Designing a minibinder for ChaB

The target is the cation transport regulator ChaB from Cyanophyceae.

Target sequence: MAESINPTVEDDYWRTSYASRPYAESGYSYDDYSPAYRTGYQGYSTYAQRGMTYADAEPELRAEYERQHGKGRLGWEKAKHATRDAWDRLEQAIPGDIDHDGK

Starting binder: SKKKYDFEPGQMKKLKKVYKRENGIPEDEGEISDEKVEEFLSEYDYDEIMDMMDEVEKEEKKKRKKS

The predicted pose of the binder on its target:
Amino acid sequence: MAESINPTVEDDYWRTSYASRPYAESGYSYDDYSPAYRTGYQGYSTYAQRGMTYADAEPELRAEYERQHGKGRLGWEKAKHATRDAWDRLEQAIPGDIDHDGK
Amino acid sequence: SKKKYDFEPGQMKKLKKVYKRENGIPEDEGEISDEKVEEFLSEYDYDEIMDMMDEVEKEEKKKRKKS
């Protein structure tokens, strides 16, 4: 289930969608947000199967994001919303929690 | 989307729980339209909304530990 995550699909989705998100700021591009999204959907595959909610996983996701992407372009306070978005999209799609959402 | 915030479906699922919690509605009662939730949330900052989602997730975690 979780191993069905396709990072190309997730990257394409967020590349198309990120500008509509409330946290997207002018002066940044998708390339600034993509590491945060990747942290979220890759973190989901790692941590959600351990029974962790986003709130449980957030310290780990933050540490991973800061280790790889630093404090240079997009600080965690701005990046965390993208990370949460990517996590939440996958959480809705996973069959164990079913249903939907939706509309 | 045409809404102020444009939540992901997985977020909307949790935000419906937030709506019910904030309005004293039992989790199992009633369908809540996306429109109603979005209208309720339009009065809050995005960070406040995410905080309310975090609180619901923490409550879900407690239920899991007790079960």

Every structure and outcome here is a computer prediction, with no laboratory measurement behind it.

Is F7H+E8K+Q11A bad news for predicted binding? In a binder loop, Phe7 grazes target Arg21 and Glu8 contacts target Tyr13 and Trp14, while Gln11 in helix 2 hydrogen-bonds to target Asp85 and Asp88. Yes, predicted binding suffers badly, and the starting design remains the parent. No reliable pose emerges. Alanine cannot make glutamine's hydrogen bonds, but any of the replacements could be responsible.

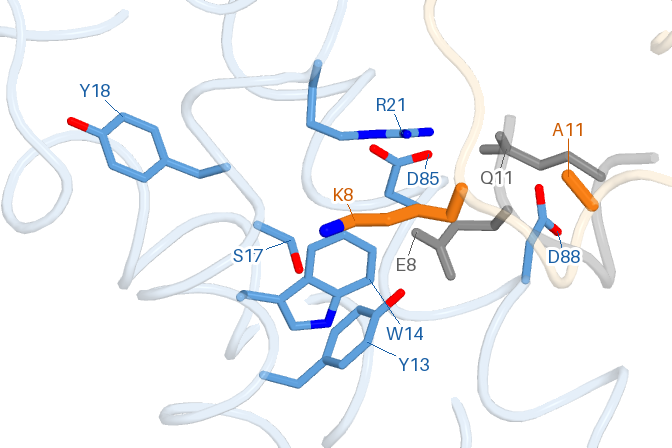
E8K and Q11A overlaid on the parent's pose near target Tyr13, Trp14, Asp85 and Asp88, with old side chains gray, new ones orange and target residues blue. These views use one predicted model apiece and draw its polar contacts as dashes; the discussion ignores those that don't recur across predictions.

Does E8L+K61V help, hurt or make no difference? Binder Glu8 hydrogen-bonds to target Tyr13 and rests on Trp14, and Lys61 in helix 4 forms a salt bridge with target Asp56. It helps predicted binding, and this mutant becomes the parent. Leu8 packs against target Trp14, Asp85, Asp88 and Arg89, Val61 brushes Thr53 and Asp56, and binder Gly10 gains a backbone hydrogen bond to target Gln92. Leucine may suit a spot where glutamate's charge would face two aspartates, though its contribution is not isolated.

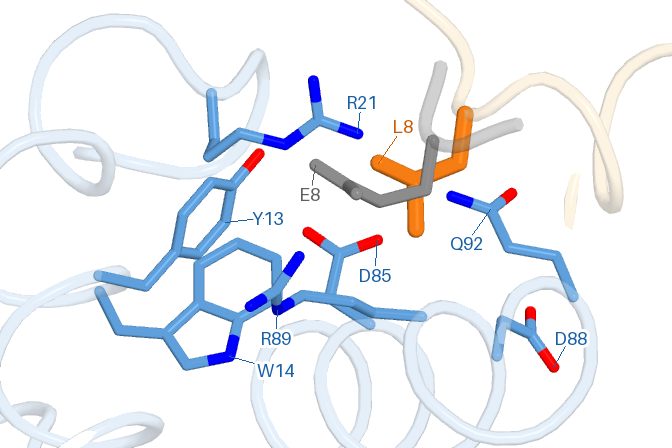
E8L among target Trp14, Asp85, Asp88 and Arg89.

Does G10A+D34E weaken or strengthen modelled binding? Binder Gly10 in helix 2 bonds through its backbone to target Gln92, while Asp34 in helix 3 has no lasting target contact. Neither: the prediction is about steady, and the parent stays. Ala10 trades that bond for packing on target Asp88 and Gln92, perhaps an even exchange, and Glu34 stays off the interface.

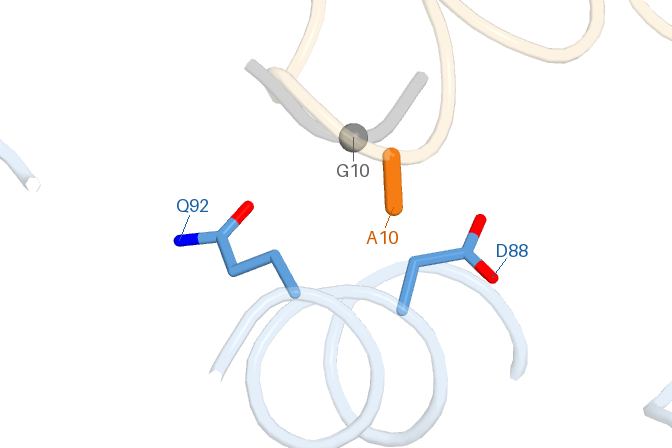
G10A beside target Asp88 and Gln92.

Would L8P+Q11N strengthen the binder's predicted grip? Binder Leu8 lies against target Trp14, Asp85, Asp88 and Arg89, and Gln11 bonds to both aspartates. No, the predicted grip weakens, and the parent is kept. The pose shifts, Pro8 meets target Gln92 instead, and Asn11 bonds only to Asp88. Both new side chains probably lack the necessary reach.

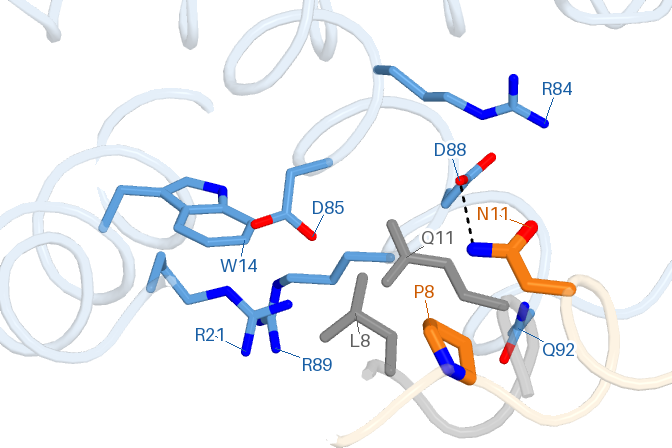
L8P and Q11N near target Trp14, Asp85, Asp88 and Gln92.

How does Y5I+F7V+Q11F alter the interaction? Binder Tyr5 in helix 1 rests on target Pro22, Phe7 skims Arg21, and Gln11 bridges Asp85 and Asp88. The predicted interaction is greatly diminished, so the mutant is dropped. The model finds no dependable pose. Phenylalanine offers the aspartates no hydrogen bond donor, a plausible cause, though the other replacements may contribute.

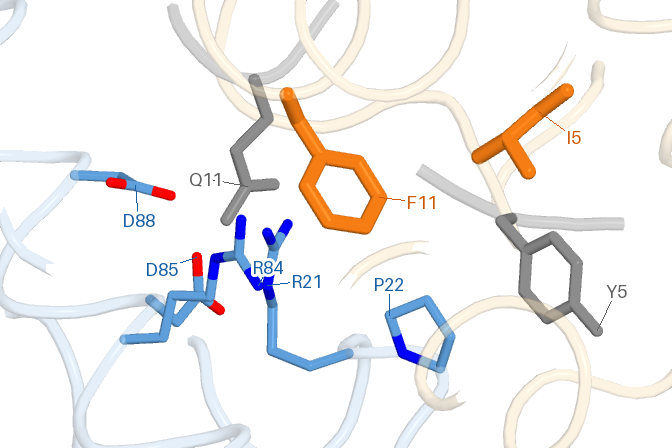
Q11F and Y5I with target Arg21, Pro22, Asp85 and Asp88.

Is Y5E+G10A+K14E bad news? Binder Tyr5 contacts target Pro22, Gly10 bonds to Gln92, and Lys14 in helix 2 forms salt bridges with Asp88 and Glu91. No, predicted binding rises, giving a new parent. Glu5 only brushes target Arg21 and Glu14 only brushes Arg84, while Ala10 keeps the backbone bond. Binder Asp6 now packs on target Pro22, and binder Glu57 no longer sits near the like charge of target Glu91. With salt bridges lost, the contacts do not clearly explain the gain.

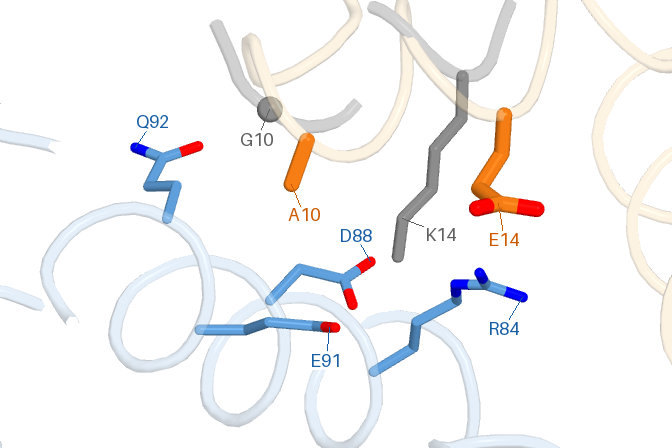
G10A and K14E near target Arg84, Asp88, Glu91 and Gln92.

How would you rate D6P+V61R? Binder Asp6 in helix 1 makes a backbone hydrogen bond to target Arg21 and packs on Pro22, and Val61 now rests on target Ala55. It hurts predicted binding, and the parent stands. Pro6 keeps the bond but leaves Pro22, while Arg61 swaps Ala55 for a salt bridge with Asp56. Losing an acidic side chain near Arg21 may outweigh that new bridge.

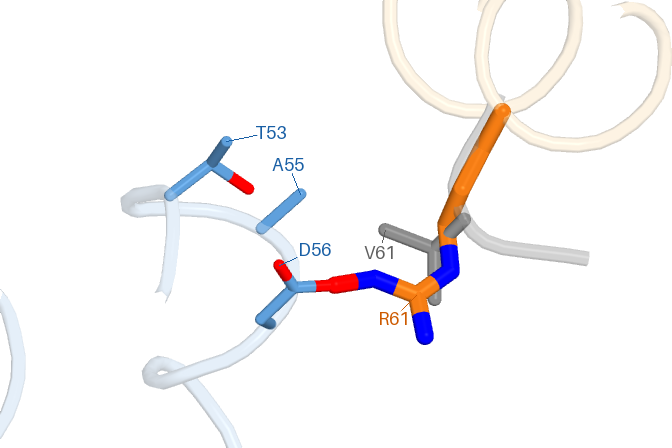
V61R beside target Thr53, Ala55 and Asp56.

Does L8P+A10Y+M53Y weaken or strengthen modelled binding? Binder Leu8 packs on target Asp85, Asp88 and Arg89, Ala10 bonds to Gln92, and Met53 in helix 4 leans on Arg84. It weakens the predicted binding, so nothing carries forward. Pro8 moves to target Arg21, Tyr10 covers leucine's former patch, and Tyr53 adds a hydrogen bond to Asp88. Binder Pro9 loses target Gln92, however, and binder Gln11 loses its bond to Asp85. The added contacts apparently cannot replace the original fit.

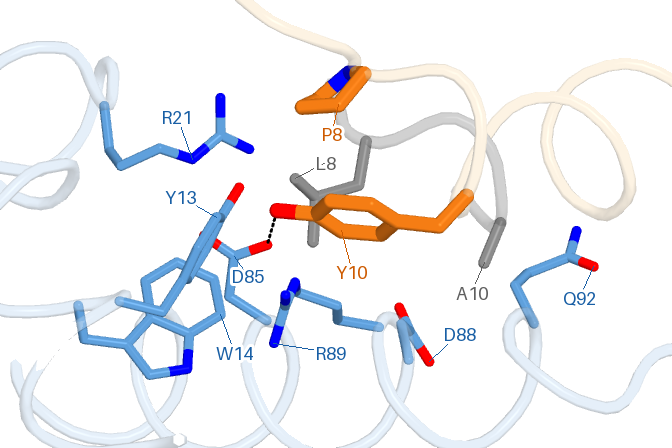
A10Y and L8P near target Arg21, Asp85, Asp88, Arg89 and Gln92, with the old binder overlaid on the new pose.

Would D6G+L8P tighten the predicted grip? Binder Asp6 holds target Arg21 and Pro22, and Leu8 covers Asp85, Asp88 and Arg89. No, the predicted grip is far weaker, and the parent is retained. No convincing pose remains. Flexible glycine and rigid proline may together disturb this stretch while removing side chains it relies on.

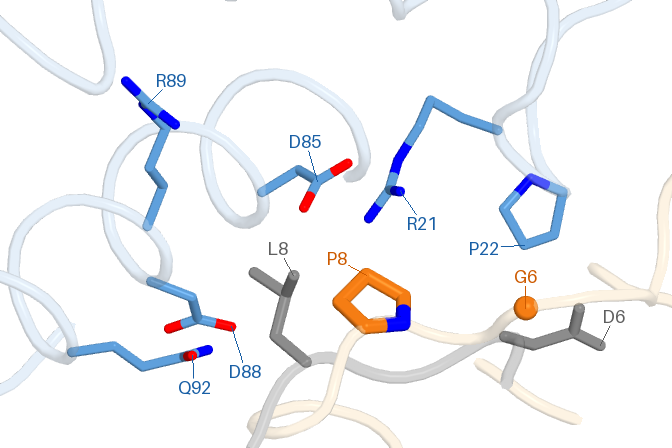
L8P and D6G with target Arg21, Pro22, Asp85, Asp88 and Arg89.

How does E14A+K36Q+V61I change the interaction? Binder Glu14 grazes target Arg84, Lys36 in helix 3 has no stable contact, and Val61 sits on Ala55. The predicted interaction is enhanced, and this mutant takes over as parent. Ala14 still grazes Arg84, Gln36 stays clear, and Ile61 reaches both Ala55 and Asp56. Isoleucine's extra carbon may improve packing, but removing a negative charge near target Asp88 and Glu91 could also help.

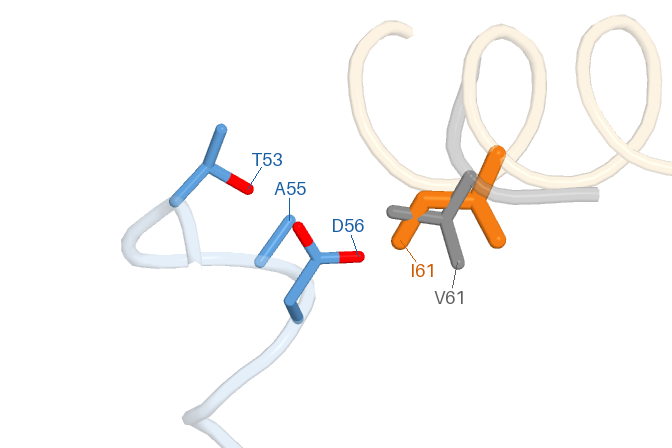
V61I next to target Thr53, Ala55 and Asp56.

Is D6G+A10G bad news? Binder Asp6 contacts target Arg21 and Pro22, and Ala10 rests on Asp88 in this parent. Yes, predicted binding drops sharply, and the mutant is discarded. The glycines make backbone bonds to target Arg21 and Gln92, but their positions lose the packing, and binder Leu8 slips off target Asp85. Glycine probably loosens both helices. Earlier parents tolerated Gly10, which casts more suspicion on position 6.

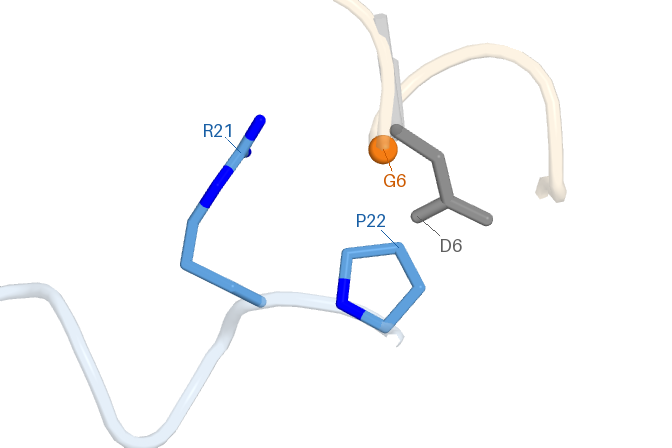
D6G beside target Arg21 and Pro22.

Is E57L+R64H helpful, harmful or neutral? In binder helix 4, Glu57 now forms a salt bridge with target Arg84, and Arg64 forms one with Asp56. It is very harmful to predicted binding, and the parent stays. Leu57 hardly reaches Arg84, His64 has no lasting contact, and binder Ile61 moves from target Ala55 and Asp56 to Thr53. The lost charge pairs likely held this helix in place.

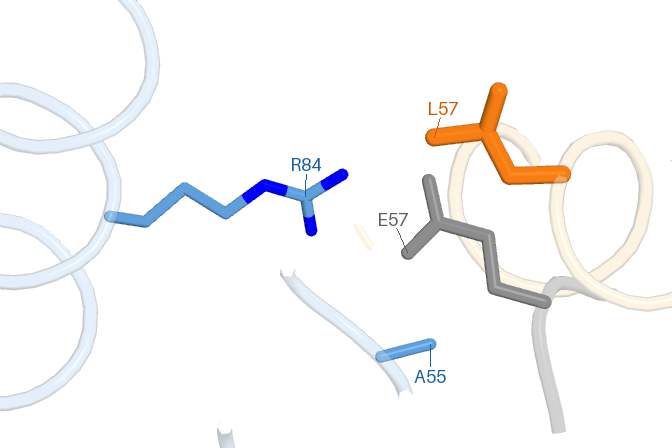
E57L near target Ala55 and Arg84.

Does D47E+S67Q weaken or strengthen modelled binding? Binder Asp47 in helix 4 hydrogen-bonds to target His81, while Ser67 at the chain's end has no regular partner. It strengthens the predicted binding, and both replacements enter the parent. Glu47 keeps the bond and also packs against His81, while Gln67 remains free. Glutamate's extra methylene is the likelier explanation.

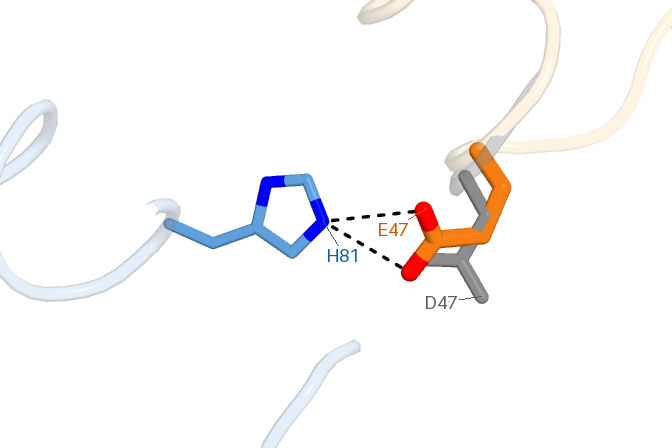
D47E beside target His81.

Would D34E+I61R improve the predicted grip? Binder Asp34 is off the interface, and Ile61 packs on target Ala55 and Asp56. No, the predicted grip weakens, leaving the parent unchanged. Glu34 finds no partner, while Arg61 keeps both contacts and adds a salt bridge to Asp56. The contacts alone do not explain the loss, though binder Arg64 already pairs with that aspartate in the parent, so another arginine may compete.

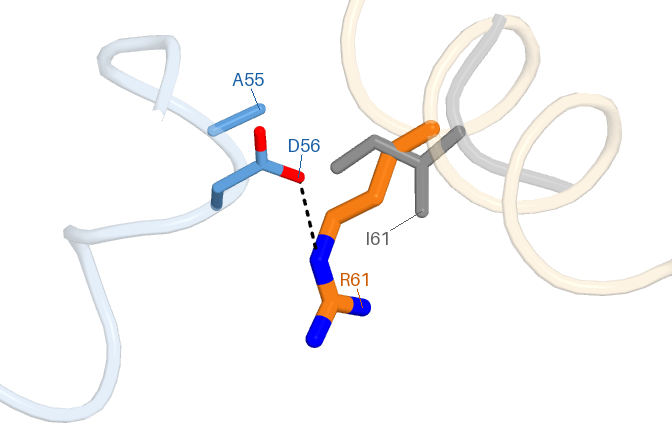
I61R against target Ala55 and Asp56.

How does D6P+D34E+I61R alter the interaction? Binder Asp6 engages target Arg21 and Pro22, Asp34 has no partner, and Ile61 covers Ala55 and Asp56. The predicted interaction is greatly diminished, and the parent is kept. Pro6 preserves both contacts, and Arg61 again pairs with Asp56. Only D6P separates this from the previous mutant, so it appears to add a penalty, perhaps through lost charge or backbone strain.

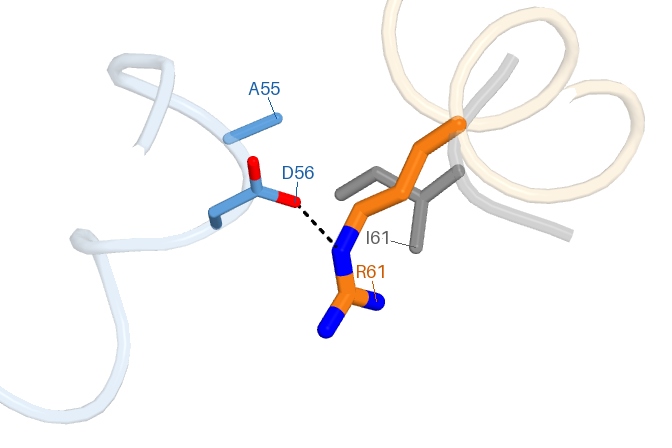
I61R with target Ala55 and Asp56.

Is D6P+D34E bad news? Binder Asp6 again starts against target Arg21 and Pro22, with Asp34 away from the target. Yes, predicted binding suffers, and the parent stands. Pro6 keeps its backbone bond but loses Pro22, and binder Ala10 loses its bond to target Gln92. The drop is smaller than with I61R included, suggesting that Arg61 carries its own cost.

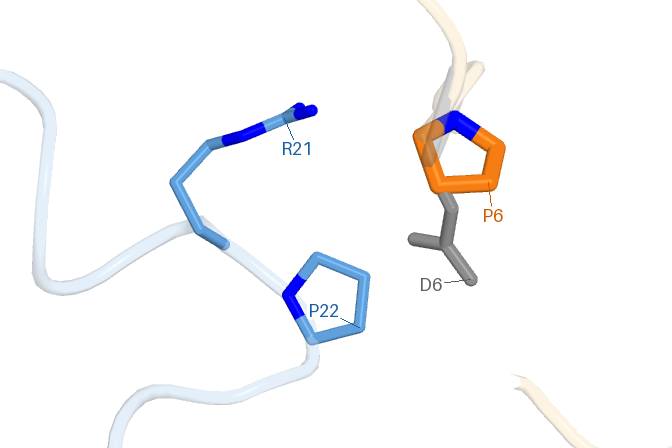
D6P next to target Arg21 and Pro22.

The best design is the parent completed by D47E+S67Q. It has a confidently modelled interface and is predicted to bind far better than the start.

Final binder: SKKKEDFLPAQMKALKKVYKRENGIPEDEGEISDEQVEEFLSEYDYEEIMDMMDEVEKEEIKKRKKQ

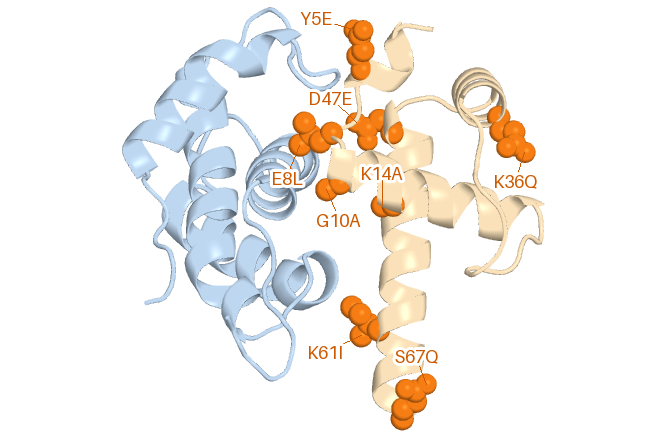
The final complex, with the target pale blue, the binder pale orange and side chains that differ from the start as orange spheres.

For this target, the predictions favor two binder regions working together. In the first, Asp6 meets target Arg21 and Pro22, hydrophobic Leu8 lies on Asp85, Asp88 and Arg89, Pro9 and small Ala10 meet Gln92, and Gln11 has the reach to hydrogen-bond to both aspartates. In the second, along helix 4, aromatic Tyr46 covers target Pro22, Tyr23 and His81, while Glu47 and Met50 also contact His81. Acidic Glu57 pairs with target Arg84, basic Arg64 pairs with Asp56, and branched, nonpolar Ile61 packs on Ala55 and Asp56.

Although replacements came in groups, the predictions argue against glycine or proline at binder position 6, proline at 8, replacing Gln11, arginine at 61, and removing the charges at 57 and 64 together. An extra salt bridge or a bulkier side chain does not by itself mean better predicted binding.